Scientist: The target is 5-hydroxyisourate hydrolase from Alphaproteobacteria: MLKKLLASAAIASILTVAPAHAAEISTHVLNISQGKGGADVPVTLSKQASDGFWQTVTSTKTQSNGRAEDFGNPENLTPGVYLLSFDVAQYYAGKSDTFFPVITVVFNVTEQDGHYHVPVLLSAYGYSTYRGN

The starting minibinder is: SEDLSEEEKEEKQEALFEEFMETSQKIVRKAKENAEDPNSEEFYEKLFEKLIKAFKEYKKKLKKEFGDVGDFDKDDIKDIIHILIAQFLQ

The predicted pose of the binder on its target:
Amino acid sequence: MLKKLLASAAIASILTVAPAHAAEISTHVLNISQGKGGADVPVTLSKQASDGFWQTVTSTKTQSNGRAEDFGNPENLTPGVYLLSFDVAQYYAGKSDTFFPVITVVFNVTEQDGHYHVPVLLSAYGYSTYRGN
Amino acid sequence: SEDLSEEEKEEKQEALFEEFMETSQKIVRKAKENAEDPNSEEFYEKLFEKLIKAFKEYKKKLKKEFGDVGDFDKDDIKDIIHILIAQFLQ
């Protein structure tokens, strides 16, 4: 028992050398017209393939506060061109007109272990985003 | 108690939002006109603080009209104001 615990602690100490990381991507839908986060918005993350087409990495929905921070725990997000797609038409579910039924944000991931936060400001007639960090 | 239709509720929300956006655009325009160095950190920080004040007034109006429909935390407000600055300075 004690020998296993000490070996585990020693292994953990040896293995705490900085491990390699995948890039981290997060987003946040901010419904500024309603003054709250955009809950349950379907979001798809895709990566551009060499032929120029988008390959789906994962899909999720925003949390009750409008955040999506763990896209299904994709372990190997590598540098490349990524696309976030937001199904705004489903978010409204026919409750109001929206000029942009799907919002897309294309961005570069250039660092293997970078953090990329992509907030989206959503209103009835438009959207805006900026480079997080 | 109010029995605003969904359409009437949307119209009021939109009007309050348009007022806030117009106020914010005027704040940014005046700051640019008066700035000696609009690329300085000091300019950005002063503009950021003015827009936070405008946003807080907007939130108060939303709460007055519609009750507590949710709130933005501190990081949400930072994201909102950064987006607005980037949009209006371009």
């Amino acid at each position: 028992m004690l020998k296993k615990l000490l070996a585990s602690a020693a292994i953990a100490s040896i293995l705490t050398v900085a491990p390699a990381h995948a890039a981290e991507i997060s987003t946040h839908v901010l419904n500024i017209s309603q003054g709250k986060g955009g809950a349950d918005v379907p979001v798809t993350l895709s990566k551009q393939a060499s032929d120029g087409f988008w390959q789906t990495v994962t899909s999720t929905k925003t949390q009750s506060n409008g955040r999506a921070e763990d896209f299904g725990n994709p372990e190997n997000l590598t540098p490349g061109v990524y696309l976030l797609s937001f199904d705004v038409a489903q978010y409204y579910a026919g409750k109001s007109d929206t000029f942009f039924p799907v919002i897309t944000v294309v961005f570069n991931v250039t660092e293997q272990d970078g953090h990329y936060h992509v907030p989206v400001l959503l209103s009835a007639y438009g959207y805006s985003t900026y480079r997080g960090n | 108690s109010e029995d605003l239709s969904e359409e009437e509720k949307e119209e009021k929300q939109e009007a309050l939002f348009e007022e806030f956006m117009e106020t914010s655009q005027k704040i940014v325009r005046k700051a640019k006109e008066n700035a000696e160095d609009p690329n300085s950190e000091e300019f950005y920080e002063k503009l950021f603080e003015k827009l936070i004040k405008a946003f807080k007034e907007y939130k108060k109006k939303l709460k007055k009209e519609f009750g507590d429909v949710g709130d933005f935390d501190k990081d949400d407000i930072k994201d909102i104001i950064h987006i607005l600055i980037a949009q209006f300075l371009q």

Colleague: Every structure and binding outcome here is predicted rather than measured.

Scientist: The first trial makes the binder swaps Y58V, L62N and F72L. Y58 hydrogen-bonds to the backbone of target I32, L62 grazes the target, and F72 rests on target L30, G35 and K36. What happens?

Colleague: The variant is predicted to bind far worse, with no reliable placement on the target. Removing two aromatic anchors probably costs too much, though their effects can't be separated. The starting design remains the parent sequence.

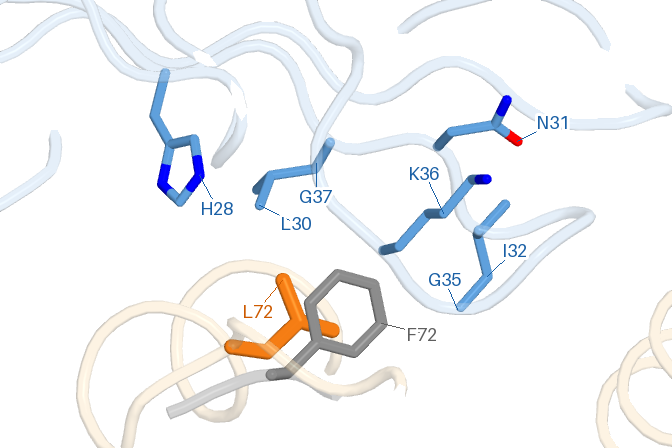
F72L near target L30, G35 and K36, with the old side chain gray, the new one orange and target residues blue. Dashes in these pictures mark polar contacts in a single prediction; the description keeps to bonds found in a majority of the models.

Scientist: What about E10K and F17D in helix 1? E10 skims target K95 and S96, while F17 lies against target I32, S33 and S123.

Colleague: They are predicted to boost binding greatly, giving a new parent sequence. D17 hydrogen-bonds to target S33, S123 and the A124 backbone, and binder F20, Y58 and I80 gain packing against target I32. K10 stays peripheral, so the likelier cause is a small carboxylate suiting the serine hydroxyls.

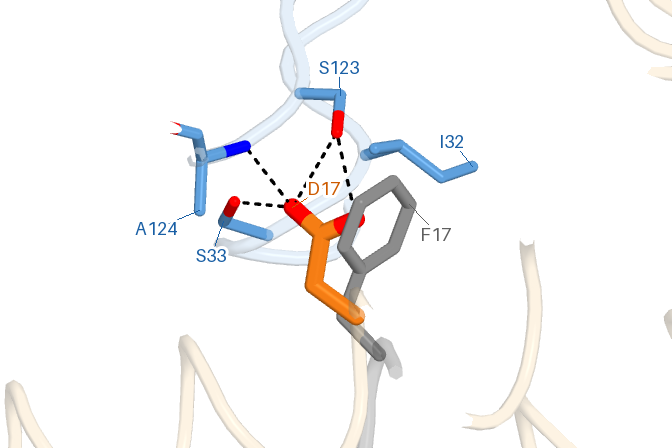
F17D beside target I32, S33, S123 and A124.

Scientist: Next come L62W, D76Y and Q87N. L62 is marginal, but in helix 3, D76 meets target H28 and L30 and forms a salt bridge with target R67. Q87 hydrogen-bonds to target S128.

Colleague: This is a far poorer predicted binder and is dropped. No dependable complex emerges. Trading the charge pair for a bulky ring is one plausible cause.

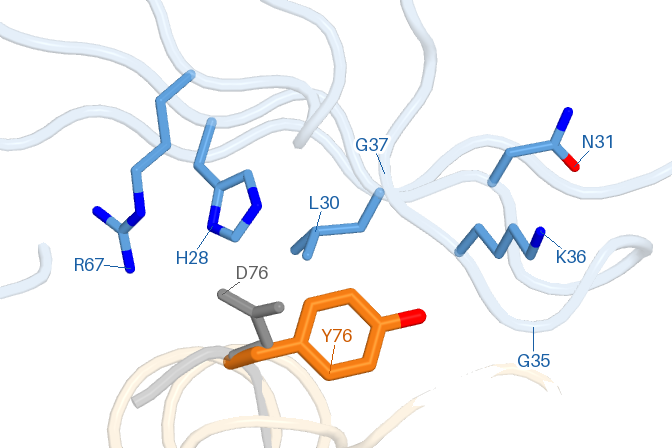
D76Y near target H28, L30 and R67.

Scientist: And D17Y with I80L? D17 holds its hydrogen bonds, and I80, in helix 3, sits against target L30, I32 and L121.

Colleague: The pair underperforms badly in silico, so the parent sequence stands. Y17 fits against target I32, S33 and S123 without hydrogen bonding, and L80 loses target L30. Packing alone seems a poor substitute for aspartate's bonds.

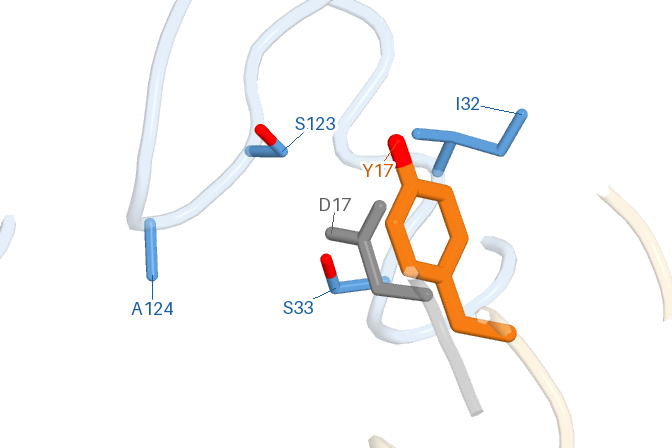
D17Y beside target I32, S33 and S123.

Scientist: How do K10E, E18Y and H82N fare? K10 brushes target S96 and D97, E18 in helix 1 contacts target Y125, and H82 in helix 3 contacts target Y130.

Colleague: The set is predicted to be helpful and is kept. Y18 covers target A124 and Y125, N82 retains target Y130, and E10 is peripheral. Binder M21 and Q25 also engage target Y125, although D17 loses its bond to target S123. Fuller enclosure of the target tyrosine may explain the gain.

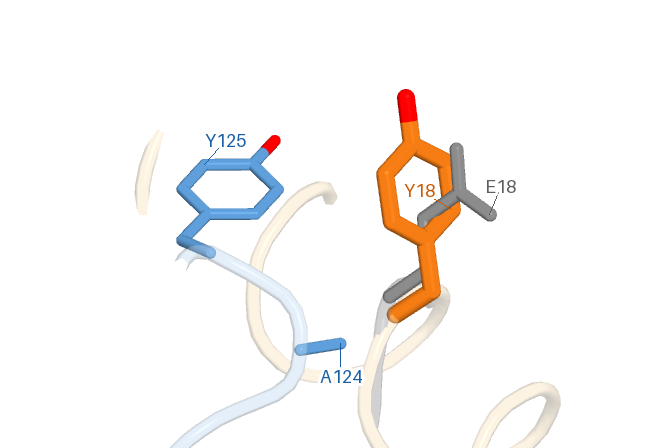
E18Y with target A124 and Y125.

Scientist: Now Q13Y, D17W and F20M, all in helix 1. Q13 grazes target S33 and Q34, D17 bonds to target S33 and A124, and F20 leans on target I32.

Colleague: They are predicted to diminish binding sharply and are discarded. The binder finds no convincing position, perhaps because tryptophan crowds the polar site that aspartate fits.

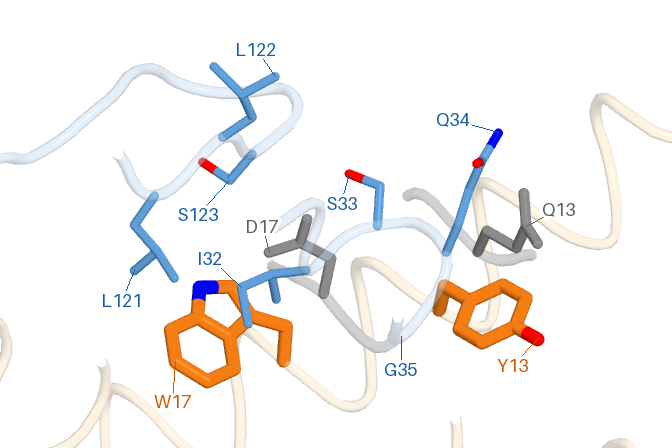
D17W and Q13Y near target S33, Q34 and S123.

Scientist: What of Q13E, D17R and I80A? Q13 and D17 start from those same contacts, and I80 touches target L30 and I32.

Colleague: This variant is predicted to bind much worse and isn't kept. Its placement is uncertain, but arginine reverses the charge and adds length while alanine removes hydrophobic bulk, and either could hurt.

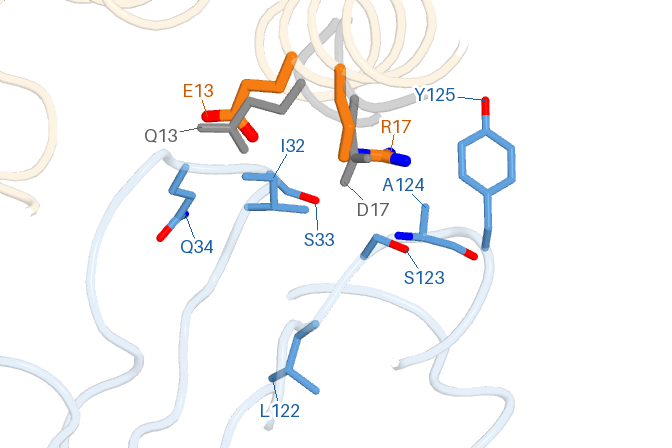
D17R and Q13E near target S33, Q34 and A124.

Scientist: The next trial combines F55L and K59L in helix 2 with V69A in the following loop. F55 rests on target I32, K59 has no lasting contact, and V69 skims target Q34 and G35.

Colleague: It outperforms the parent sequence in silico and replaces it. The new side chains hardly reach the target, but binder D68 gains a salt bridge to target K36, and binder G70 and D71 form backbone hydrogen bonds with target G35. The benefit looks indirect, possibly from the loop settling differently.

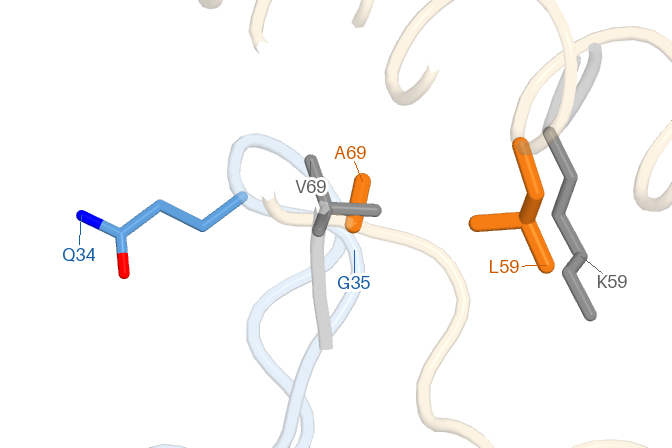
V69A and K59L beside target Q34 and G35.

Scientist: What about Y58D, D71E and I80M? Y58 both bonds to and covers target I32, D71 has that backbone bond, and I80 contacts target L30, I32 and L121.

Colleague: Together they are predicted to be harmful, so none is retained. D58 only brushes target I32, M80 no longer packs there, and E71 loses steady contact. A looser hold on that isoleucine probably contributes.

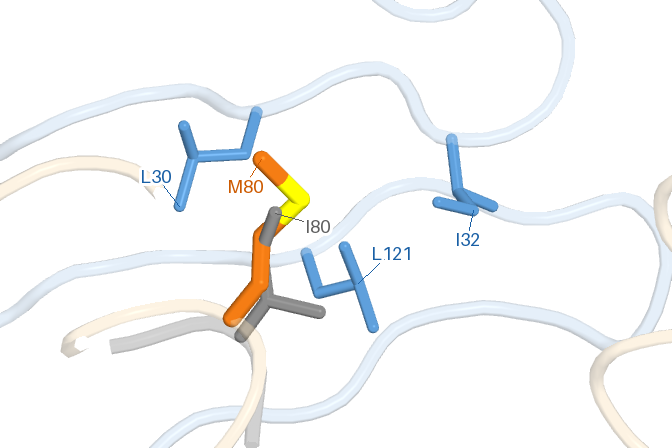
I80M among target L30, I32 and L121.

Scientist: And E14K, D73N and D75E? E14, in helix 1, lies near the like-charged target D97. D73 in the loop and D75 in helix 3 just reach target R67.

Colleague: These swaps are predicted to be harmless but bring no clear gain, so the parent sequence stays. All three new residues make only glancing contact, and binder D71 loses its bond to target G35. Any relief of repulsion may be small or offset.

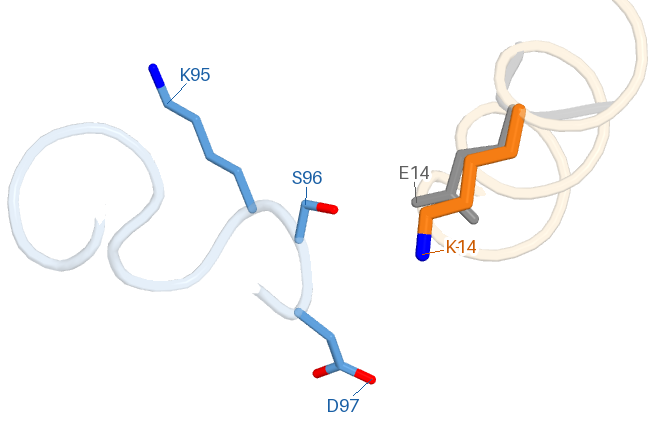
E14K near target K95, S96 and D97.

Scientist: Suppose the swaps are E14D and L59Y. E14 again starts near target D97, and L59 lightly touches target G35.

Colleague: That gives a poorer predicted binder, which is set aside. Neither new residue makes much contact, and binder D17 loses its bond to the backbone of target S33. The contacts don't clearly show which swap is responsible.

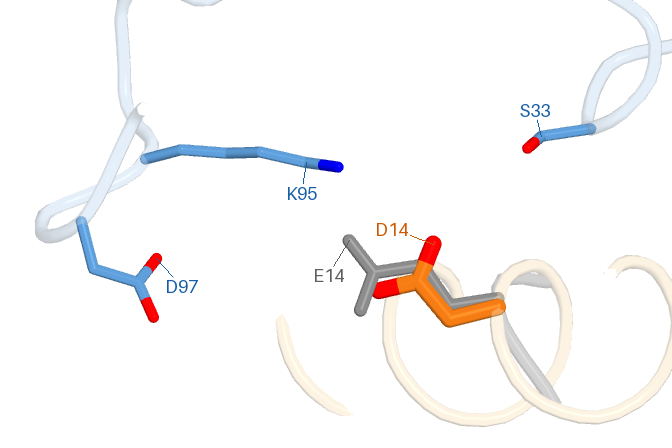
E14D near target S33, K95 and D97.

Scientist: Next are Q13K, D17E and K78E. Q13 is peripheral, D17 bonds to target S33 and the backbones of S33 and A124, and K78 in helix 3 bonds to target N133.

Colleague: The combination is predicted to bind worse and isn't adopted. E17 misses the target S33 backbone, E78 loses target N133, and K13 stays marginal. Binder Y18 and M21 also lose packing, suggesting that the longer acid displaces its neighbours.

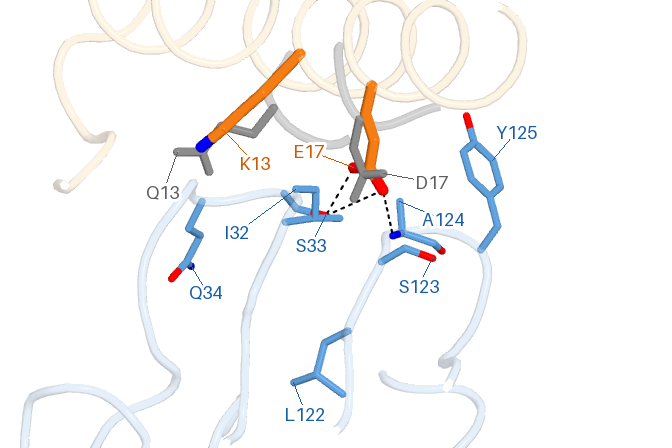
D17E and Q13K beside target S33, Q34 and A124.

Scientist: What happens with E22L, D68P and I80K? E22 in helix 1 grazes target Y125, D68 pairs with target K36, and I80 sits among target L30, I32 and L121.

Colleague: They are predicted to be very harmful and are rejected. No trustworthy bound arrangement appears. Lysine would bring charge into a hydrophobic patch, while proline removes a salt bridge and may distort the loop.

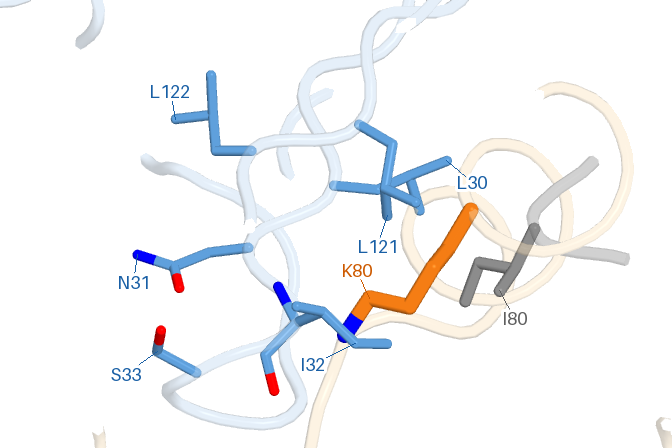
I80K laid onto the parent sequence's pose, near target L30, I32 and L121.

Scientist: How about D17E with Q87L? D17 has its bonds to target S33 and A124, and Q87 its bond to target S128.

Colleague: The pair underperforms in silico, leaving the parent sequence unchanged. Leucine's side chain can't hydrogen-bond to target S128. E17 again misses the target S33 backbone, and binder Y18 and M21 lose the same packing, which points to glutamate's extra length.

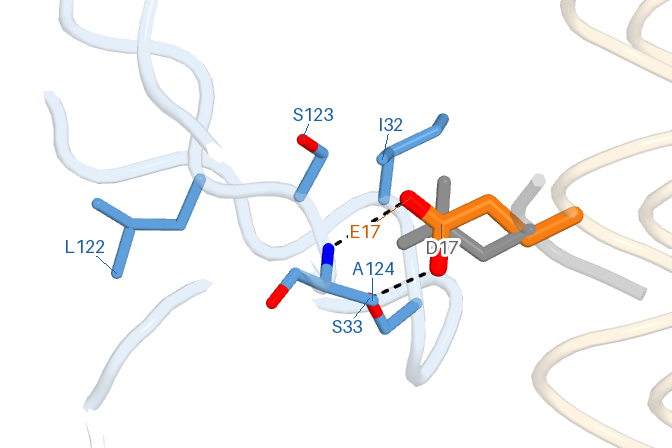
D17E beside target S33, S123 and A124.

Scientist: Consider M21V, Y58I and G70N. M21 in helix 1 spans target S123 and Y125, Y58 holds target I32, and G70 bonds to target G35.

Colleague: These are predicted to diminish binding and aren't carried forward. V21 keeps only target Y125, I58 scarcely meets target I32, and the loop loses its bonds to target G35 and K36. Shorter reach at 21 and 58, or the loss of glycine's flexibility, could be responsible.

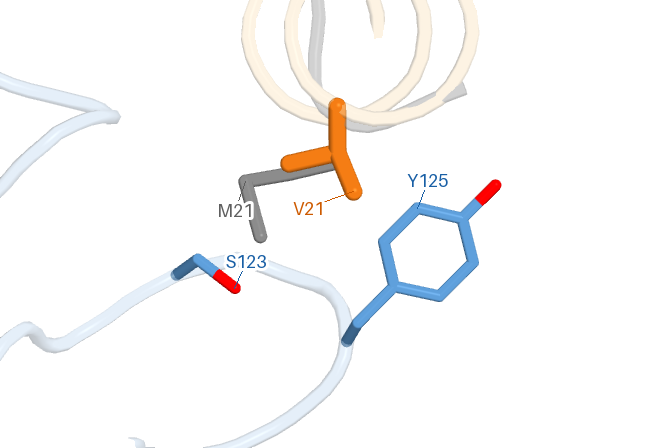
M21V with target S123 and Y125.

Scientist: And M21E with D73L? M21 has that same packing, while D73 only skims target R67.

Colleague: The result is a much poorer predicted binder, with no credible docking, and is dropped. Since D73 contributes little contact, a charge in methionine's packed position is the likelier cause.

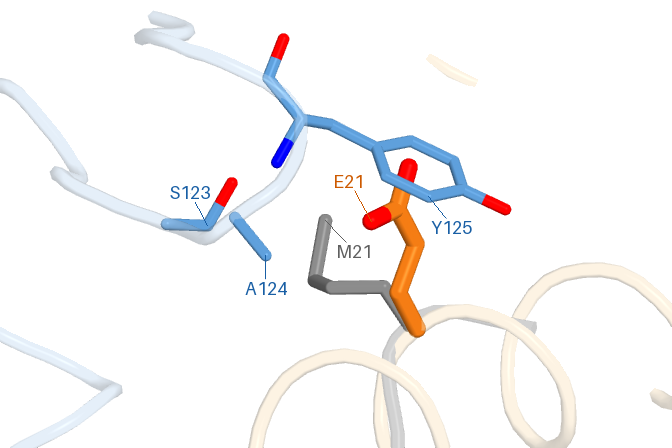
M21E laid onto the parent sequence's pose, near target S123, A124 and Y125.

Scientist: What about D17E, Y18R and F72M? D17 bonds to target S33 and A124, Y18 covers target A124 and Y125, and F72 rests on target L30, G35 and K36.

Colleague: This trial's variant is predicted to bind worse, so the parent sequence holds. E17 lacks the same backbone bond as before, R18 merely grazes target Y125, and M72 loses target L30. The missing aromatic surfaces plausibly add to glutamate's cost.

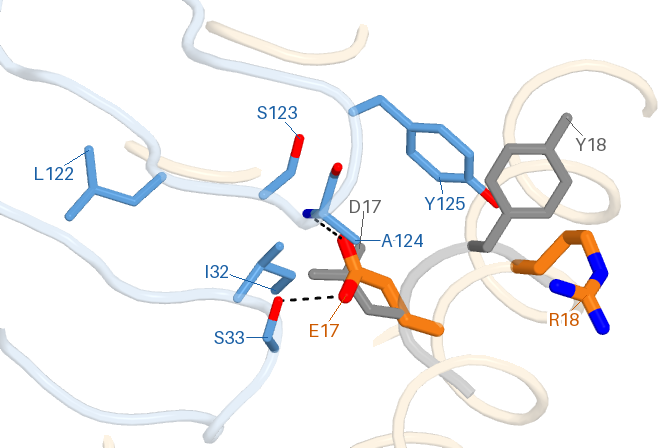
D17E and Y18R near target S33, A124 and Y125.

Scientist: Which design is best overall?

Colleague: The one carrying F17D, E18Y, F55L, K59L, V69A and H82N, which is predicted to bind far better than the start and has a confidently modelled interface: SEDLSEEEKEEKQEALDYEFMETSQKIVRKAKENAEDPNSEEFYEKLFEKLIKALKEYLKKLKKEFGDAGDFDKDDIKDIINILIAQFLQ

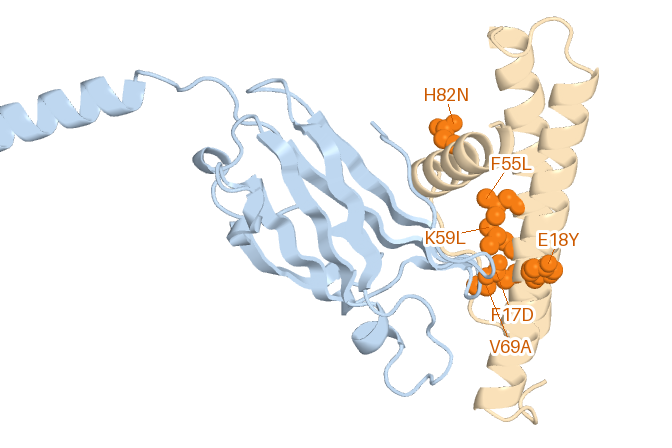
The whole final complex, with the target pale blue, the binder pale orange and side chains that differ from the start as orange spheres.

Scientist: So what does this target want from a binder?

Colleague: The swaps all come in groups, so single-position preferences are inferences. The predictions favor a short hydrogen-bond acceptor, aspartate, at binder position 17, facing target S33 and A124, with aromatic Y18 and nonpolar M21 against target Y125. They favor hydrophobic cover for target L30, I32 and L121 from binder F20, Y58, F72, I80 and I83, with Y58 also bonding to the target backbone.

Around that core, they favor a loop whose backbone pairs with target G35, acids at binder 68 and 76 opposite target K36 and R67, and polar groups at binder 79, 82 and 87 for target H117, Y130 and S128. They disfavor variants with larger residues at 17, even glutamate, with charges at 21 or 80, or without the rings at 18, 58 and 72.